Client: How does a small helical binder grip a patch of leucines and phenylalanines that also has acidic side chains and an asparagine-rich loop? That is the problem posed by this site on a cadherin domain-containing protein.

The target sequence, possibly a single domain, is: MKLNDFLKTELLGNKFLAVKGYSEVLDRETQKLSAYRLNVSIQDESSDFFMEMIQVKVNNVAPSLSVQDLKNNKTTPVLLQDLNVGQFNGNLWFSCADVLPANK

The starting minibinder is: SPELRARIMLRVLRQLLRESQEEAEKVRKREPAYSRQLEEIVKVLEEAIRDIERKGVISERAKRLIEEINEMFSKVL

Consultant: The binder lays helix 1 across target L3, F6, L7, F49 and L92, with arginines pairing with target D48 and E52. Helix 3 adds contacts at target M1 and G90. All the structures and binding effects here come from computation, not measurement.

Client: Binder L4, early in helix 1, rests against target F49 and E52. What does L4R do?

Consultant: It is expected to hurt. The variant has no reliable placement on the target, so there are no new contacts to interpret. Arginine might seem a partner for target E52, but leucine's nonpolar contact with target F49 probably matters more.

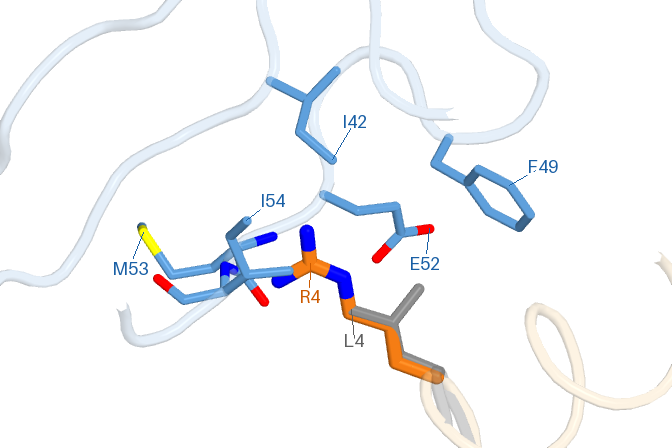
L4R overlaid on the earlier pose, with the old side chain gray, the new one orange and target residues, including F49 and E52, blue. Each close-up shows one of several predicted models, with close polar atoms joined by dashes; the discussion ignores those that don't recur across predictions.

Client: And L4K, putting lysine in place of that leucine beside target F49 and E52?

Consultant: That is also expected to hurt, and again the binding position is uncertain. Both results suggest that a positive side chain substitutes poorly for leucine here, despite the nearby acid.

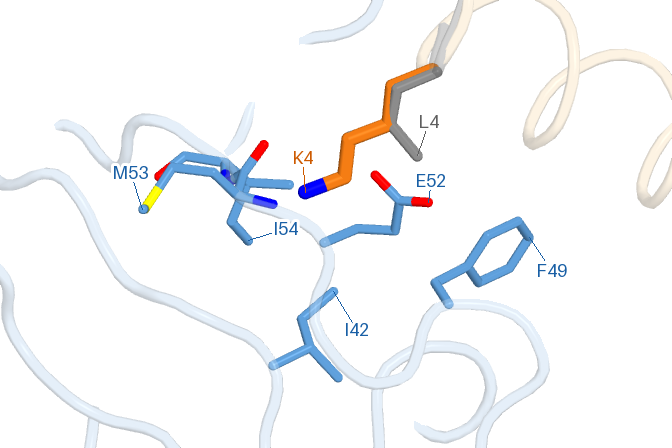
L4K overlaid on the earlier pose, near target I42, F49, E52 and I54.

Client: Binder V12, in the middle of helix 1, contacts target L3, F6 and L7. How does V12E fare?

Consultant: The change is expected to hurt, and no dependable complex emerges. Glutamate would likely have to shed water among these oily side chains without compensation for its buried charge.

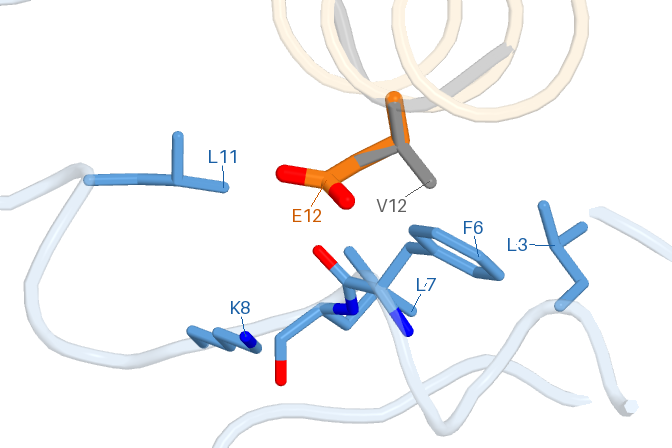
V12E overlaid on the earlier pose, among target L3, F6, L7 and L11.

Client: What about L16E/L77D? Binder L16 in helix 1 touches target M1, L3 and F6, while the terminal L77 has no consistent partner.

Consultant: Together they are expected to hurt, leaving the binder without a trustworthy pose. Charge against the nonpolar patch makes L16E the likelier cause, though the trial cannot separate them. The starting sequence remains the working design.

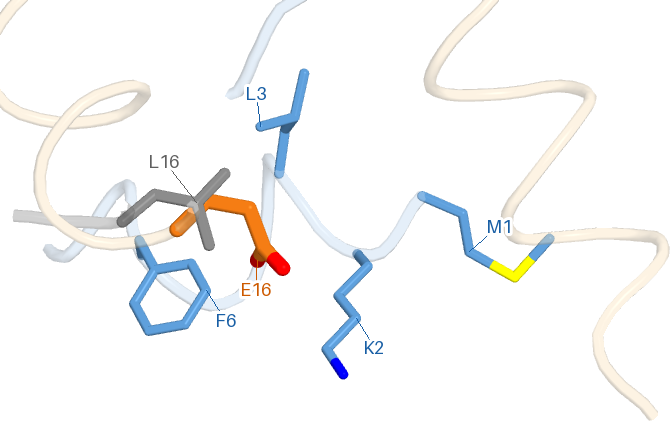
L16E with target M1, K2, L3 and F6.

Client: Binder E19 in helix 1 lies against target F6, and N70 in helix 3 grazes target L3 and Q87. What comes of E19R/N70F?

Consultant: Predicted binding is about the same, so neither is kept. R19 still meets target F6, and F70 settles against target L3 and Q87. The binder shifts, its R11 gaining a hydrogen bond to the backbone of target D48 while its R5 loses hold of target L92. Gains and losses may cancel.

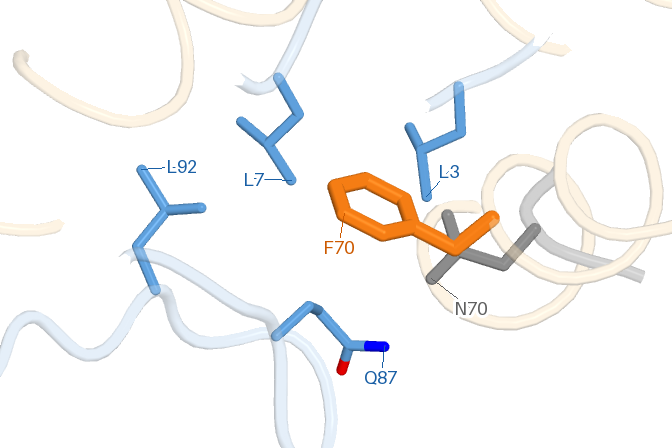
N70F near target L3 and Q87, with the old binder overlaid on the new pose.

Client: Suppose binder L16, on target M1, L3 and F6, takes the change L16M.

Consultant: No real difference is expected, and leucine stays. Methionine keeps target L3 and F6, though not M1. Being flexible, nonpolar and similar in size, it plausibly does much the same job.

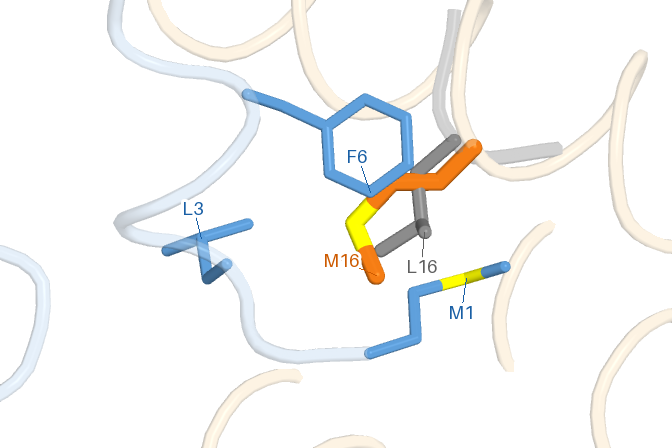
L16M beside target M1, L3 and F6.

Client: How about V12A/E67M? Binder V12 sits on target L3, F6 and L7, and E67 in helix 3 only brushes target N89.

Consultant: This pair is expected to help greatly, and both enter the working design. A12 retains target F6 and L7, M67 leans on target N89, and binder K63 now reaches target G90. A smaller residue may let helix 1 seat more comfortably, and replacing glutamate may suit the target loop. Neither change can claim the gain alone.

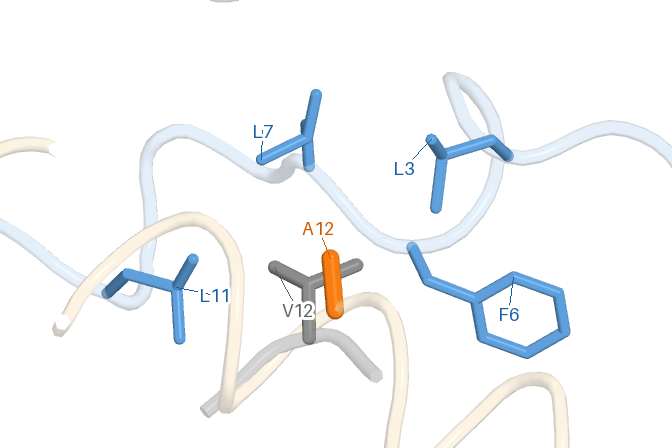
V12A among target L3, F6, L7 and L11.

Client: Binder N70 still makes only glancing contact with target L3 and Q87. What does N70D do?

Consultant: It is expected to help, and is carried forward. D70 forms a hydrogen bond with target Q87, and binder L16 picks up target K2. Aspartate is about the size of asparagine, but its charged carboxylate is probably a better acceptor for the glutamine's amide.

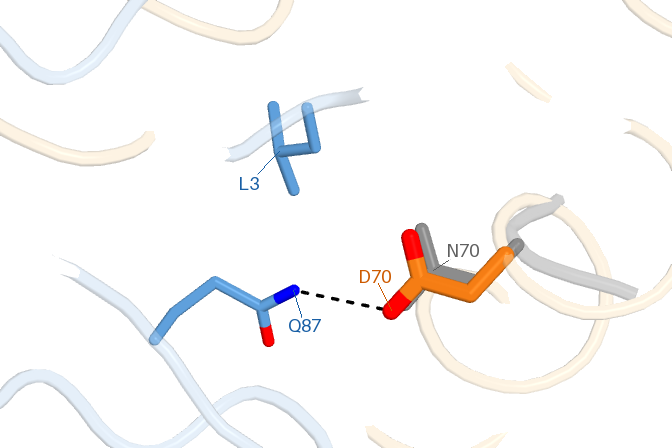
N70D beside target L3 and Q87.

Client: Binder A12 now touches target F6 and L7. What happens with A12W?

Consultant: Tryptophan is expected to hurt badly. It reaches target L7, K8, L11 and V85, but binder I8, L13 and Q15 lose target F94, L3 and F6, respectively. The ring seems to make its own contacts by prying its neighbours away from theirs.

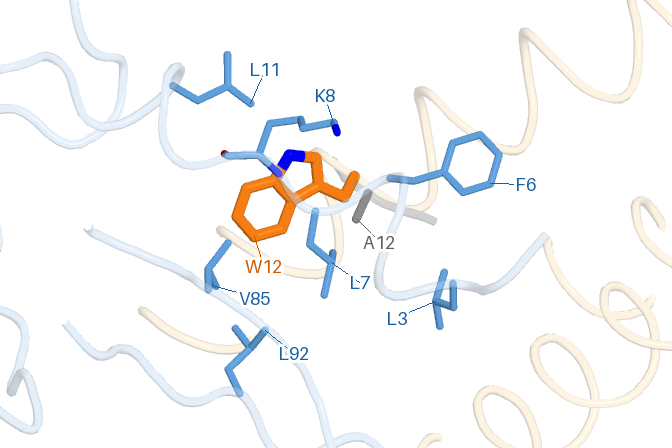
A12W with target F6, L7, K8, L11 and V85.

Client: Binder F73, near the end of helix 3, rests on target M1. And F73L?

Consultant: The prediction is essentially unchanged, so phenylalanine stays. Leucine only skims target M1, K2 and L3, and binder L16 loses target K2. Those contacts apparently contribute little.

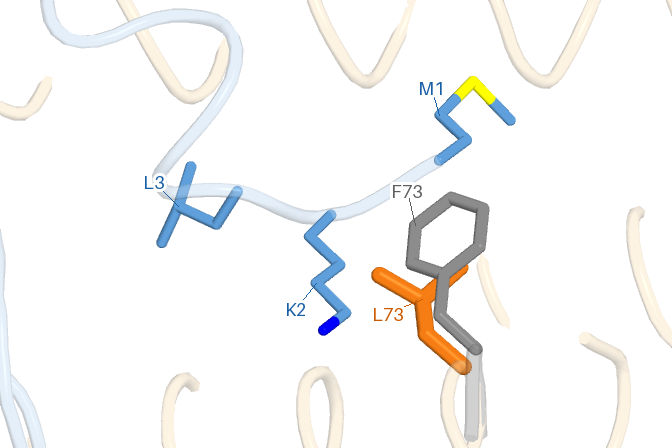
F73L near target M1, K2 and L3.

Client: Binder M67 lies against target N89. What is the effect of M67R?

Consultant: It is expected to neither help nor hurt, and is not adopted. Arginine lies against target N89 too, suggesting that a long side chain can make this contact without being wholly nonpolar.

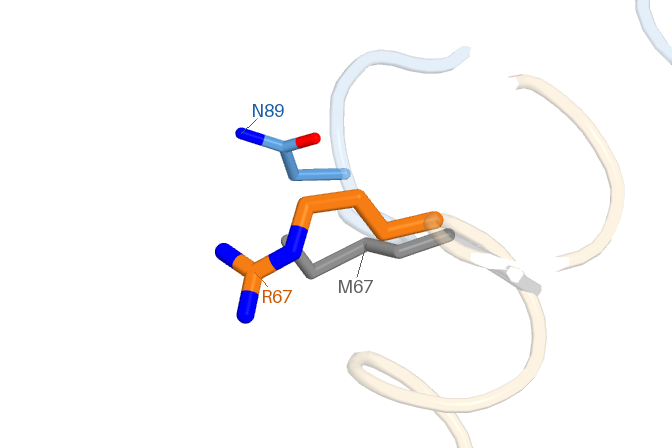
M67R beside target N89.

Client: What if binder A12, next to target F6 and L7, takes A12Y?

Consultant: That is expected to hurt. Tyrosine contacts target L7, K8 and L11 and hydrogen bonds to the backbone of that lysine. However, binder M9 loses target Q87 and G90, and binder R7 loses its bond to the backbone of target D48. Bulk here probably disturbs the helix more than a new hydrogen bond can repay.

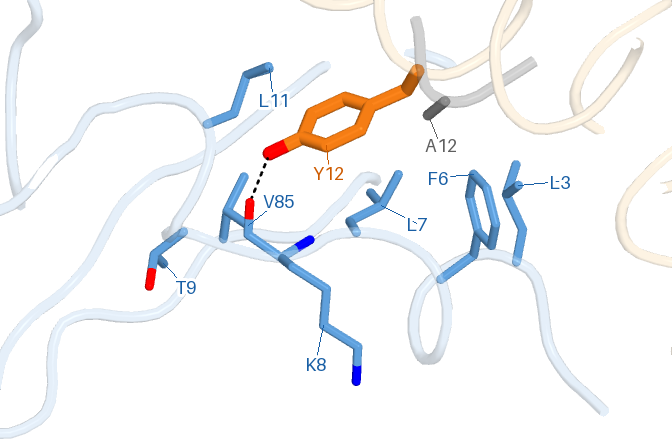
A12Y with target F6, L7, K8 and L11.

Client: Binder D70 hydrogen bonds to target Q87. How does D70F compare?

Consultant: It is expected to hurt severely. Phenylalanine finds no lasting partner, and binder L16 loses target K2. Giving up the polar bond for nothing is the likely cost. The earlier F70 was tolerated, but it replaced asparagine, came with E19R and sat in a shifted pose.

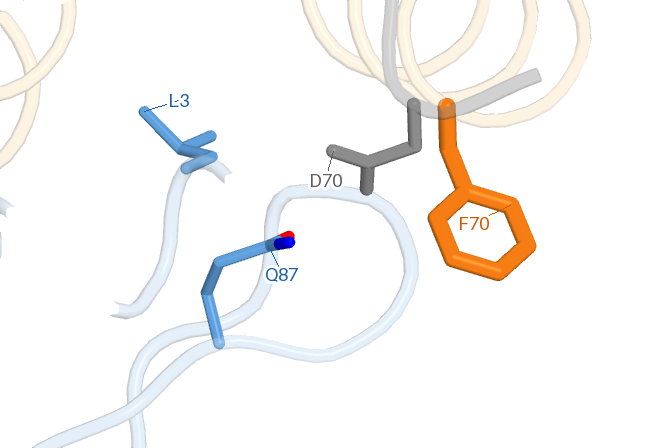
D70F near target L3 and Q87.

Client: Consider R7P/K63R. Binder R7 in helix 1 touches target F49, forms a salt bridge with target E52 and bonds to the backbone of target D48. Binder K63 in helix 3 contacts target G90 and N91, hydrogen bonding to the latter.

Consultant: The combination is expected to hurt. P7 keeps only target F49, whereas R63 preserves lysine's contacts and adds a bond to the backbone of target N89. Proline is the likelier culprit, since it removes polar contacts and tends to disrupt helices, but its effect is not isolated.

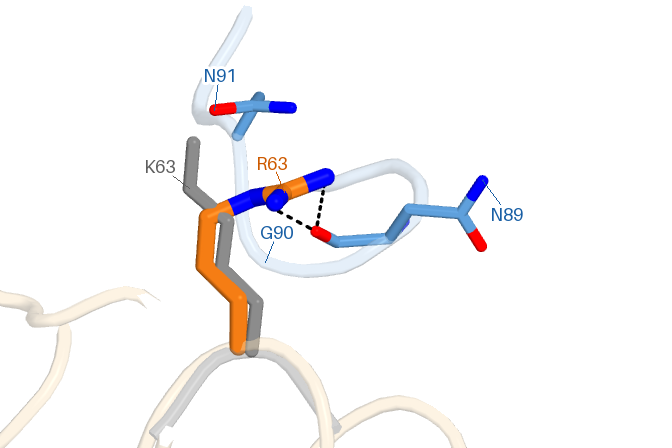
K63R with target N89, G90 and N91.

Client: What about A12G, removing the binder methyl group that meets target F6 and L7?

Consultant: Glycine is expected to help, and joins the working design. It hardly touches target L3, F6 and L7, but contacts rearrange along the helix. Binder S1 bonds to target E52 as binder L4 and R7 leave it. L4 gains target L12, and R7 trades its backbone bond at target D48 for a salt bridge. Removing the side chain may improve the seating enough to offset glycine's usual cost in a helix.

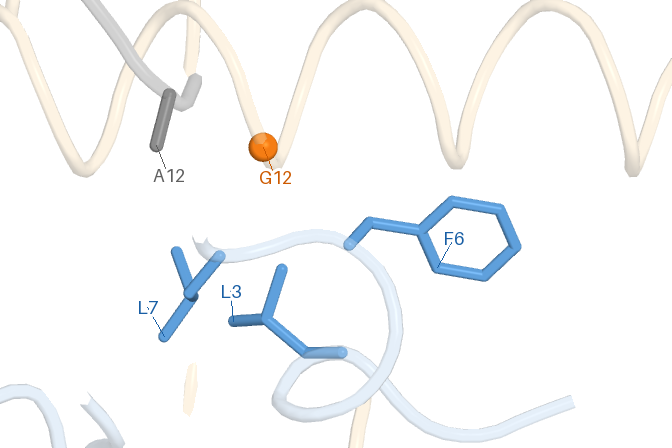
A12G facing target L3, F6 and L7.

Client: Binder M67 still contacts target N89. What does M67Q bring?

Consultant: Expected binding stays about level, and methionine remains. Glutamine makes the same contact, so this position seems to accept long side chains of quite different polarity.

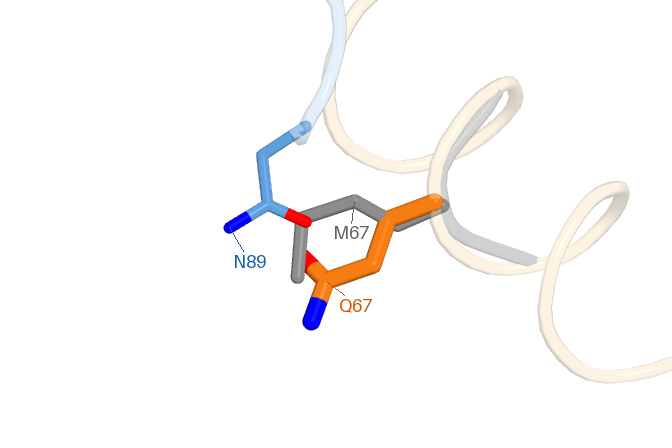
M67Q beside target N89.

Client: And L38P/I58L? Binder L38 in helix 2 just grazes target M1, and I58, in a loop, does the same at target G90.

Consultant: These are expected to hurt. P38 has no stable target contact, and L58 still only grazes target G90. Binder E19 replaces E23 against target M1, and binder R11 gains target E10. The contacts do not explain the result. Proline may destabilize helix 2, though I58L could contribute.

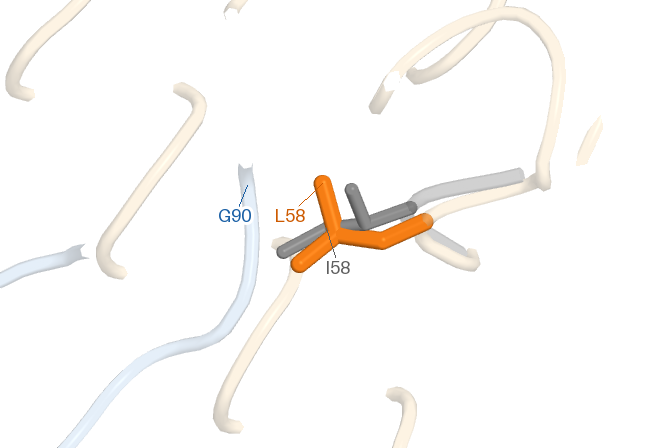
I58L near target G90.

Client: Binder L16 covers target M1, L3 and F6. How does L16W fare?

Consultant: It is expected to hurt a great deal. Tryptophan keeps those partners and adds target K2, while binder E23 loses target M1. That small exchange hardly explains so large an effect, but the ring may be too bulky for a space that accepts leucine or methionine.

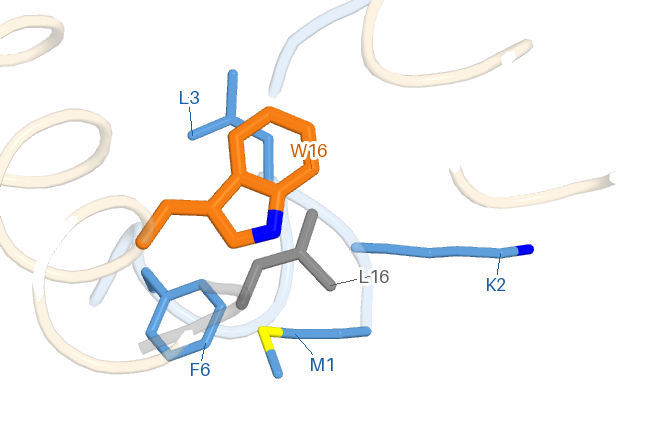
L16W with target M1, K2, L3 and F6.

Client: What about L4F/R5K in helix 1? Binder L4 touches target L12 and F49, while R5 lies on target L92 and hydrogen bonds to its backbone.

Consultant: The pair is expected to hurt. F4 keeps leucine's partners and adds target I42, E52, I54 and F94, and binder I8 gains target F49. K5 still touches target L92 but lacks the hydrogen bond, and binder R11 loses its salt bridge to target E10. The polar losses may outweigh the added packing, though either change could be responsible.

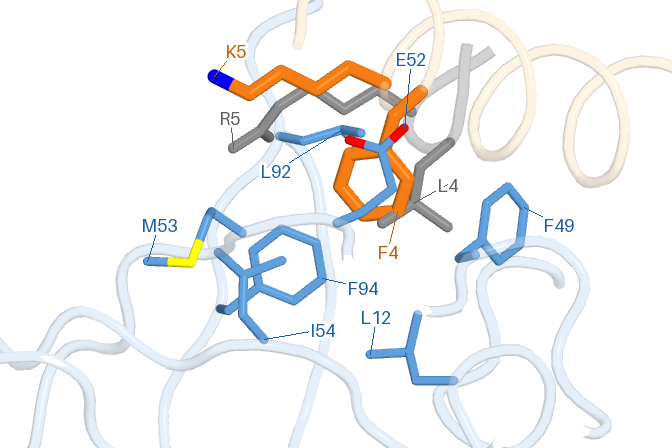
L4F/R5K with target L12, F49, E52, I54, L92 and F94.

Client: Which design comes out best overall?

Consultant: The one carrying V12G/E67M/N70D, which is predicted to bind far better than the start.

Its sequence is: SPELRARIMLRGLRQLLRESQEEAEKVRKREPAYSRQLEEIVKVLEEAIRDIERKGVISERAKRLIMEIDEMFSKVL

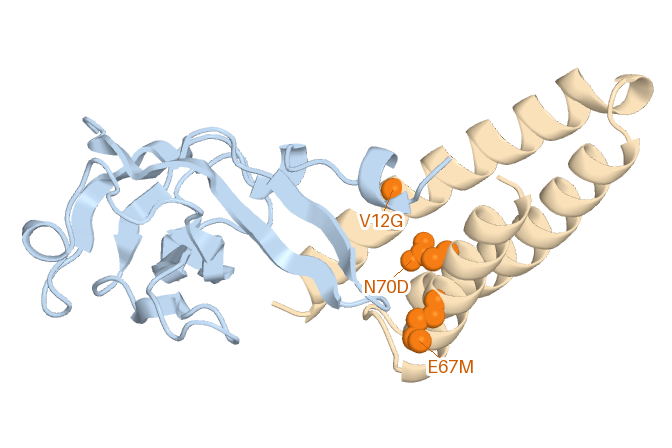
The whole final complex, with the target pale blue, the binder pale orange and the side chains that differ from the start as orange spheres.

Client: So what does this target want from a binder?

Consultant: The predictions favor a closely seated helix 1, with binder L4, I8, M9, L13 and L16 covering the nonpolar surface. Position 12 does best with almost nothing: glycine beats alanine, and alanine beats tyrosine or tryptophan. Position 4 favors leucine over a positive residue, and position 16 favors a medium nonpolar side chain such as leucine or methionine.

Around that core, they favor polar partners: binder R5 for the backbone of target L92, binder R7 and R11 for target D48 and E10, binder K63 for target N91, and aspartate at 70 for target Q87. Of these, only the aspartate is supported by single changes. Binder position 67 accepts methionine, arginine or glutamine, and 73 accepts phenylalanine or leucine.

They disfavor charge on the nonpolar patch, large rings at binder positions 12 and 16, phenylalanine in place of D70 and, probably, proline within the helices.